Q: The target is PhoP, the OmpR-family two-component response regulator of alkaline phosphatase synthesis from Mucilaginibacter xinganensis.

Target sequence: MPAQPVMLINNGIISMKNIIVISTDSNLAETLTGALPYNFTCAEAFEHPDQLFAQLNRLNPDLVIIDFMLDDLNGGGTVHQIKSDSRWRSLPVIILSEFSAEQMSNKFGSDAMIKKPFNFTELDTLIKQLL

Starting minibinder: DEESEEERERRKREFIYYDSSFIIVILKDQLDKVDPELKKEIEKLAEELEEFVEKIKEGEESVDELKKEMKELWKKFKEIAKKIEEEEARRKRR

The two are predicted to dock like this:
Amino acid sequence: MPAQPVMLINNGIISMKNIIVISTDSNLAETLTGALPYNFTCAEAFEHPDQLFAQLNRLNPDLVIIDFMLDDLNGGGTVHQIKSDSRWRSLPVIILSEFSAEQMSNKFGSDAMIKKPFNFTELDTLIKQLL
Amino acid sequence: DEESEEERERRKREFIYYDSSFIIVILKDQLDKVDPELKKEIEKLAEELEEFVEKIKEGEESVDELKKEMKELWKKFKEIAKKIEEEEARRKRR
């Protein structure tokens, strides 16, 4: 195993993990960037998978965080879009949900779920497990 | 690699199917956690969604018709979700 700890920022800023956040809370990515040692970027959900895939190609994230309650659709469909595509099915996905349903991730293929409201330590634990 | 029109239609139907199916999972998980009156509302919406999912599987309706119906069902779900949250808040005050 390489002798490069995940937490170390050597001389390269590019070692920082990129995480996209699909949420109706437009401030969430900024809030998380201020609290956790990752690069969080706002992203969008789309009914048509081509737009989602174009976004993923452009952003090339290491992990996706998806809010279940989006304005006109829910995050479950977006998880399905990601996990049914051979390019993206290995991309870790965390669902943020107002509802506690531990079996929900198994049903729809997300890698983890976290109930809102959540603390940053809880989220970071999940991110570290999946990265 | 460019998708055919047929493949594009299939993926749109799959999105609607999974979007709707996730709501059913949430609704059924709530049935034993809410008061009887709200339970009845949840059961009614879950039945509507199950019928809608069967309609998607049958493939007889256009994607545009399915999207319109999905948006109406999503509005109903958001209304119920608000009631669930209000019920939880009342229970916390006891």

A: All the structures and binding effects discussed here are computed, not measured.

Q: The first mutant combines binder swaps F15→E and F77→Y. F15, in helix 1, lies against target E47, L73, G77 and Q81, while F77, in helix 3, meets target F68, M69 and F99. What happens?

A: It ranks lower than the start, which stays the baseline. No reliable placement emerges for the new side chains. A charge near target E47 or a hydroxyl in a greasy patch could be responsible.

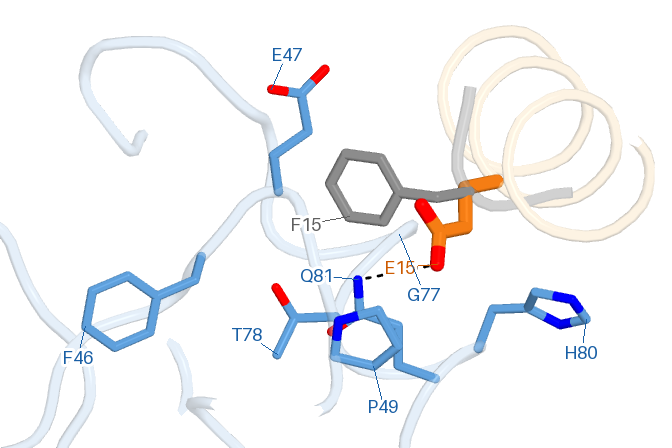
Binder swap F15→E near target E47, G77 and Q81, with the old side chain gray, the new one orange and target residues blue. These views use one predicted model apiece and draw its polar contacts as dashes; only those that persist from model to model count as bonds in the text.

Q: What about S21→A with F22→Y, both in helix 1? Each touches target F108, and F22 also contacts F68, G76 and M104.

A: The ranking hardly moves, so neither is kept. A21 only grazes F108, while Y22 retains the ring's contacts and adds target I95. There seems to be room for the hydroxyl, but little reward.

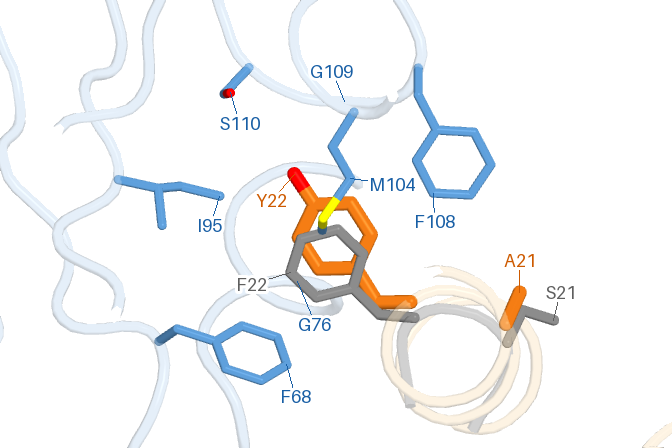
Swaps F22→Y and S21→A, with target F68, I95, M104 and F108.

Q: Binder D19, in helix 1, hydrogen-bonds to target N74 through both side chain and backbone. How does D19→Q do?

A: It gives a predicted gain and becomes the baseline. Q19 keeps the backbone bond and rests against target L73 and N74. A longer, neutral side chain may suit this loop, which carries the acidic D71 and D72.

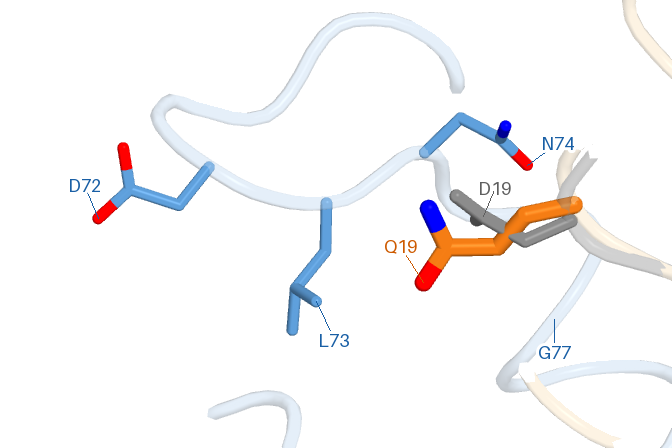
Swap D19→Q beside target L73 and N74.

Q: F22→G removes the binder ring that now contacts target F68, G76 and F108. What follows?

A: Predicted affinity is about the same, and the baseline stands. G22 merely brushes target K107 and F108. Despite its contacts, the ring appears dispensable.

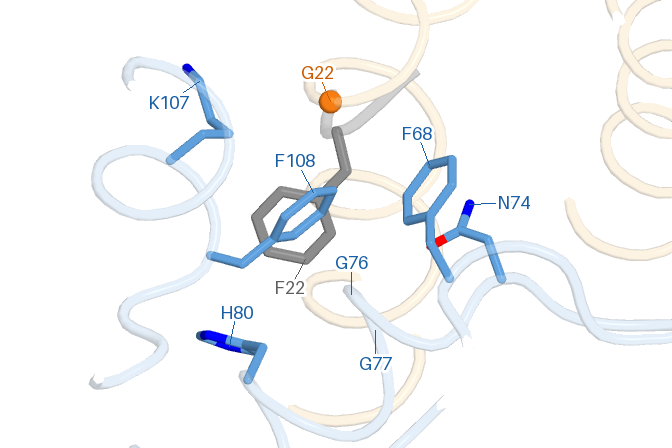
Swap F22→G, with target F68, G76, K107 and F108.

Q: And F22→Y with F77→A? Both binder rings touch target F68, and F77 also reaches M69 and F99.

A: This mutant ranks lower and is dropped. Y22 holds its contacts and adds a hydrogen bond to the backbone of target F108, whereas A77 has no lasting contact. Since position 22 has been tolerant, the missing ring at 77 is the likelier cause.

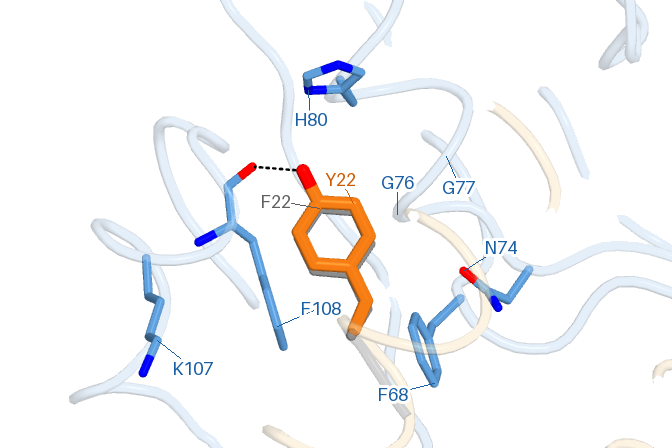
Swap F22→Y near target F68, G76 and F108.

Q: Binder V25, in helix 1, sits against target M104 and K107. What does V25→N do?

A: It brings a predicted loss. N25 scarcely reaches target K107 and F108. A polar amide probably fits less well than valine against methionine and the carbon chain of lysine.

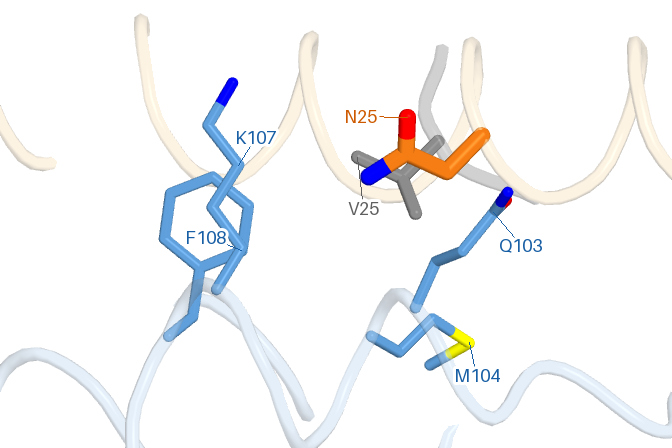
Swap V25→N facing target M104, K107 and F108.

Q: How about Q19→L, at the binder position that touches target L73 and hydrogen-bonds to N74?

A: Predicted affinity is lower, so glutamine stays. L19 meets target F68, N74 and F108, but the backbone bond disappears and the binder shifts, taking its F15 away from target E47. Leucine may pull toward the aromatic patch at the expense of the wider fit.

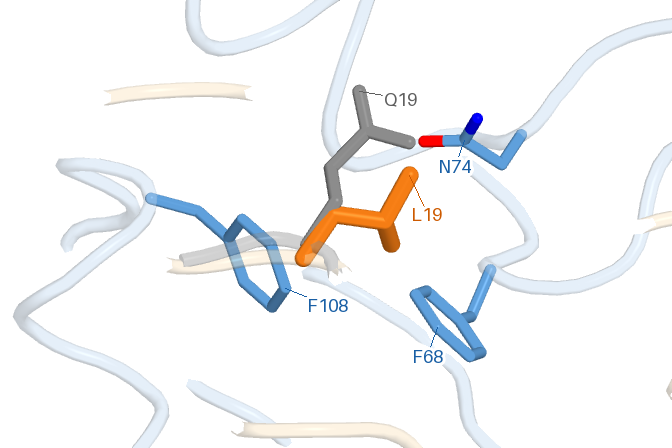
Swap Q19→L with target F68, N74 and F108, the old binder overlaid on the new pose.

Q: Binder W74, in helix 3, covers target M69, D72, L73 and N74 and hydrogen-bonds to the backbone of L70 and D71. What comes of W74→N?

A: The mutant ranks below the baseline. The asparagine makes just a hydrogen bond to the backbone of target D72. Tryptophan offers both a broad surface and a hydrogen-bond donor, and this loop seems to need that combination.

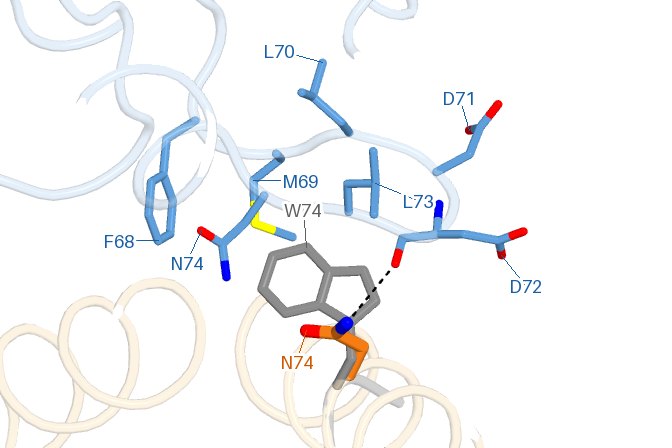
Swap W74→N at the target loop from F68 to N74.

Q: Next come Q19→D and E88→A. Binder Q19 lies along target L73 and N74, and E88, in helix 3, forms a salt bridge with target K115.

A: The result is a predicted loss. D19 regains its hydrogen bonds to N74, while A88 loses the bridge. Aspartate has already ranked below glutamine here, so the cost of losing the bridge is uncertain.

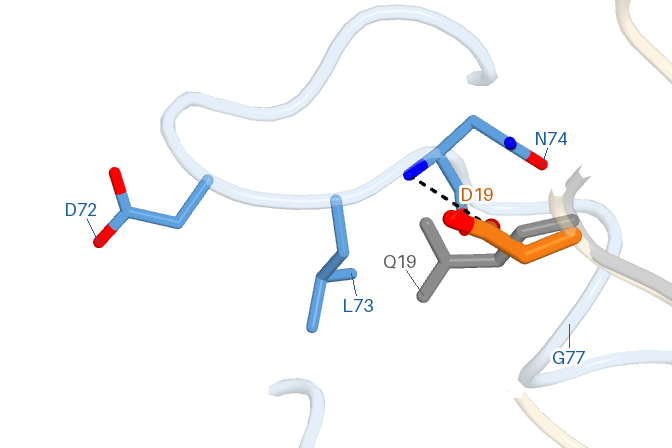
Swap Q19→D, with target D72, L73 and N74.

Q: What about E85→L with R94→Q? Binder E85, in helix 3, presses against the like-charged target E98, and R94, at the tail, has no stable partner.

A: This one ranks higher, and both swaps enter the baseline. L85 contacts target E98 and F99, binder A81 gains target M69, and Q94 remains free. Trading repulsion for hydrophobic contact plausibly explains it, though neither swap appears alone.

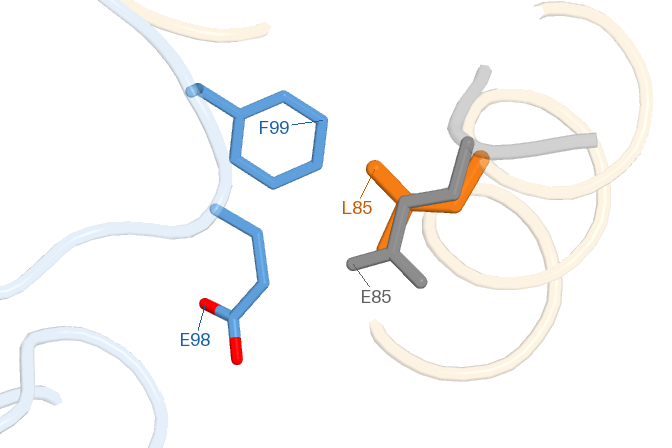
Swap E85→L beside target E98 and F99.

Q: Now R11→F and V25→Y, both in helix 1. R11 touches target P49 and forms a salt bridge with D50, while V25 meets target K107 and F108.

A: Predicted affinity falls, and both are discarded. F11 gives up the bridge and only skims target H80, and Y25 hydrogen-bonds to target Q103. Binder I84 also loses target F99, and E88 its bridge to K115. Either the lost charge or the added bulk could be to blame.

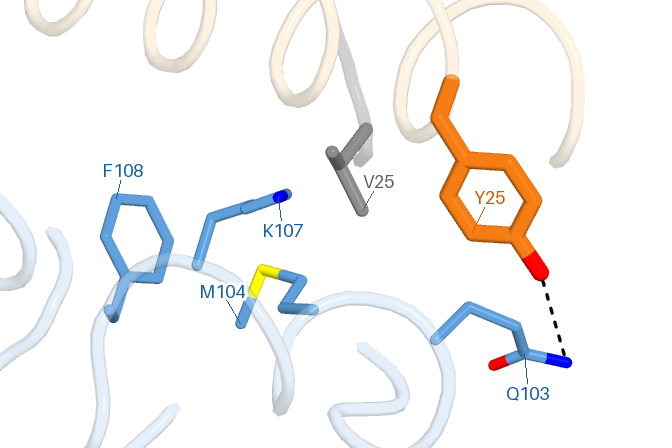
Swap V25→Y, with target Q103, K107 and F108.

Q: Binder E14, in helix 1, has only glancing contact with target H80. Does E14→D matter?

A: The ranking is essentially level, so E14 stays. Aspartate touches H80 just as lightly, suggesting that side-chain length matters little at this edge.

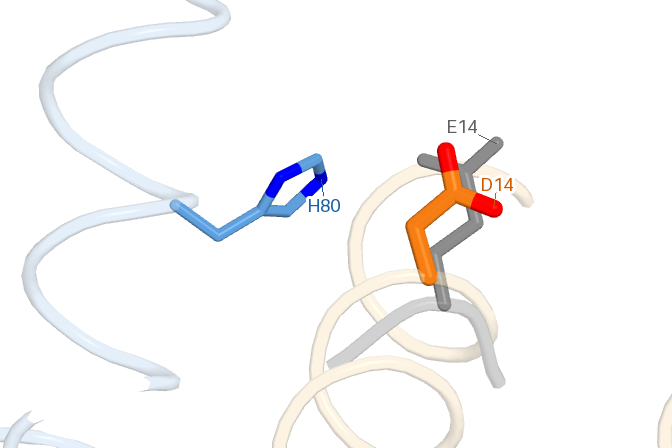
Swap E14→D near target H80.

Q: And F15→Y with F22→Y? The first binder ring contacts target E47, L73, G77 and Q81, the second F68, G76 and F108.

A: There is no clear predicted change, and the baseline holds. Both tyrosines keep those contacts, and Y22 adds hydrogen bonds to the backbone of target G76 and F108. The new bonds may only repay the cost of taking a hydroxyl out of water.

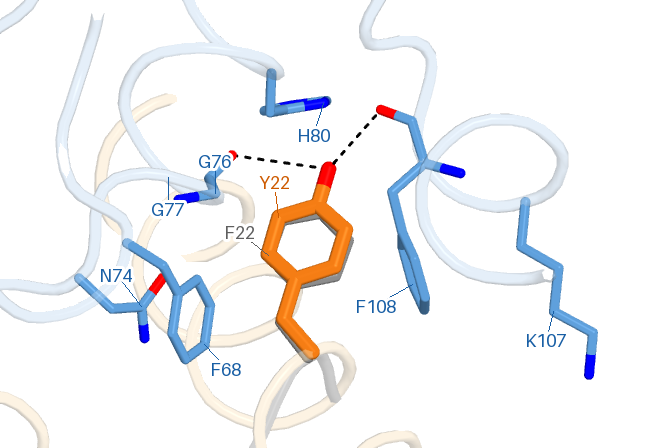
Swap F22→Y, with target F68, G76 and F108.

Q: Y18→V and I26→V shrink two side chains in helix 1. Y18 rests on target H80, and I26 on target F68, F99, M104 and F108. What is the effect?

A: Predicted affinity is higher, and both carry forward. V18 still touches H80, while V26 keeps only F68 and F99. The contacts do not explain the gain or show which swap supplies it.

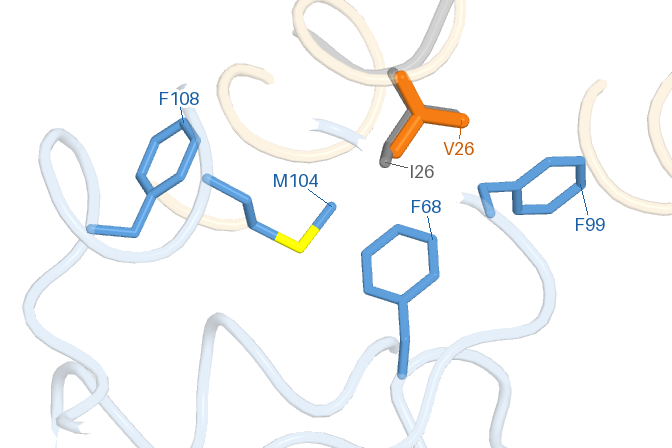
Swap I26→V among target F68, F99, M104 and F108.

Q: How do F15→L and F77→V fare together? Binder F15 contacts target E47, L73, G77 and Q81, and F77 contacts F68, M69 and F99.

A: The pair ranks lower and is set aside. L15 retains only E47 and G77, V77 misses F68, and binder W74 loses target D72 and L73. Every mutant replacing F77 has ranked lower, which points to that ring, although each carries a second swap.

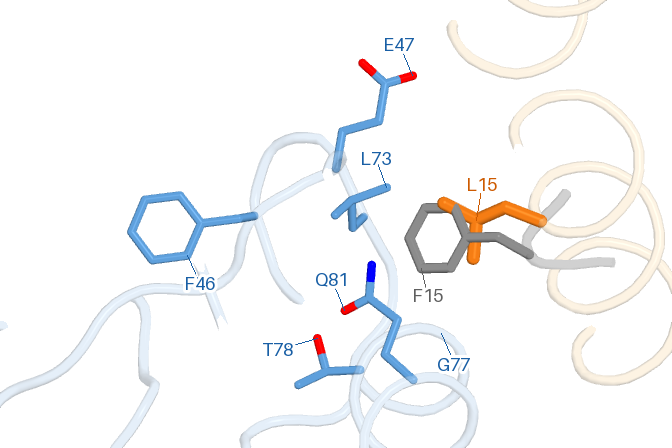
Swap F15→L near target E47, L73, G77 and Q81.

Q: What about F22→G, M70→Y and K75→R? Binder F22 now touches target F68, G76, I95, M104 and F108, while M70 and K75, in helix 3, have no consistent target contact.

A: Together they yield a predicted gain and form the new baseline. Y70 hydrogen-bonds to target N74, G22 makes only faint contact, and R75 stays unengaged. Binder W74 gains target F68 and K71 forms a salt bridge with target E47, while F15 leaves E47 and Q19 loses its hydrogen bonds to N74. Removing the ring may let the helices resettle, but no single swap can take the credit.

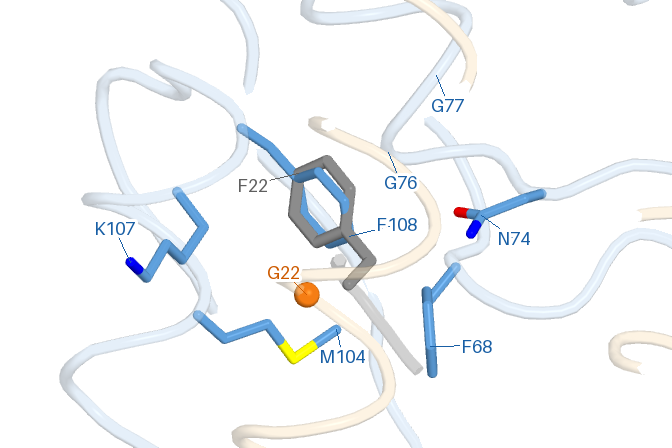
Swap F22→G, with target F68, G76, M104 and F108.

Q: Binder F15 now touches target G77 and Q81. What does F15→L do alone?

A: It ranks higher and is kept. L15 contacts the same two residues, so the reason is unclear, though leucine may fit the resettled interface more easily. This adds suspicion to F77→V in the earlier pairing, but the baseline has changed since then.

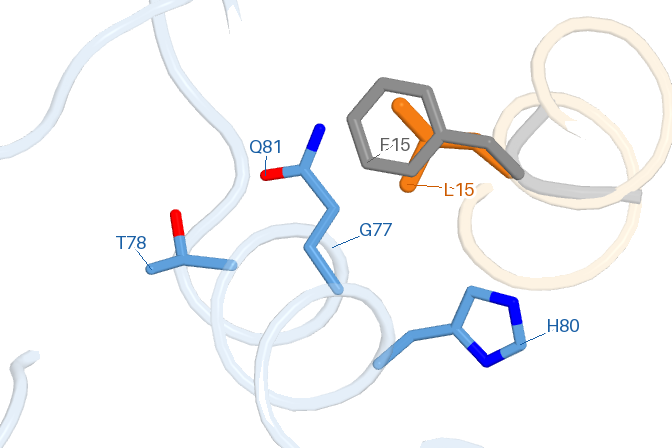
Swap F15→L facing target G77 and Q81.

Q: Binder D29, in helix 1, touches target A101. What happens with D29→E?

A: Predicted affinity is much the same, so D29 remains. Glutamate keeps the charge and the A101 contact, and its extra length apparently adds nothing.

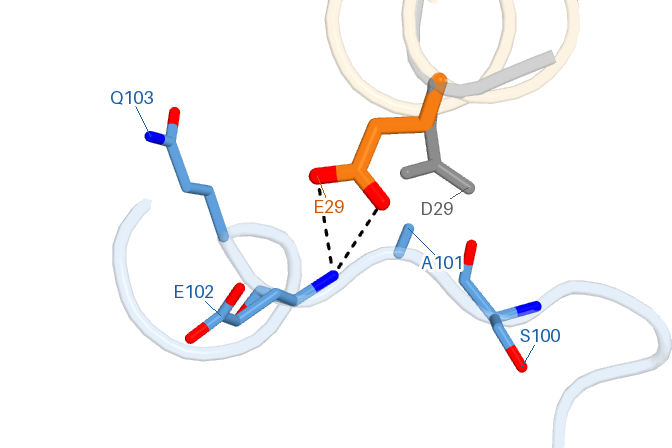
Swap D29→E beside target A101.

Q: Which design is best overall?

A: The one carrying F15→L, Y18→V, D19→Q, F22→G, I26→V, M70→Y, K75→R, E85→L and R94→Q. It ranks far higher than the start, and its interface is predicted with confidence.

Final sequence: DEESEEERERRKRELIYVQSSGIIVVLKDQLDKVDPELKKEIEKLAEELEEFVEKIKEGEESVDELKKEYKELWRKFKEIAKKILEEEARRKRQ

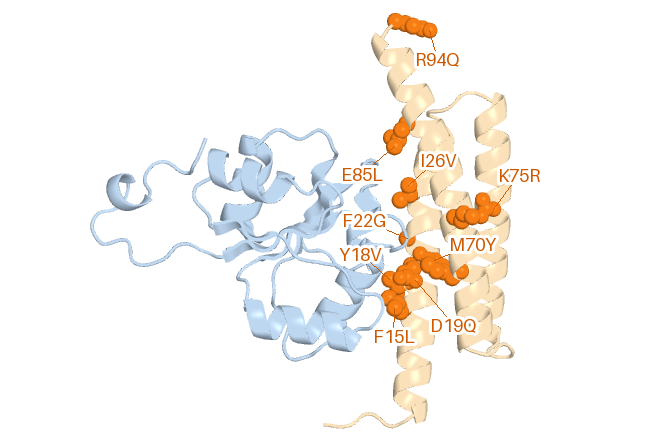
The final complex, with the target pale blue, the binder pale orange and side chains that differ from the start as orange spheres.

Q: What does this target want from a binder?

A: The predictions favor hydrophobic cover for target F68, M69 and F99, supplied by binder V26, F77, A81, I84 and L85. They favor tryptophan at binder 74, which spans the target loop from M69 to N74 and bonds to its backbone. Beside target N74, glutamine at binder 19 does better than aspartate or leucine, and Y70 offers a hydrogen bond. Binder K71, K78 and E88 complement the charges of target E47, D72 and K115, though their separate worth is unknown.

Along helix 1, the predictions lean toward modest side chains: leucine at 15 against target G77 and Q81, valine at 18 and 25, and no need for a ring at 22. They argue against asparagine at 25 or 74 and, less firmly, against replacing F77 or placing an acid beside target E98. Extra contacts or hydrogen bonds alone do not reliably raise predicted affinity.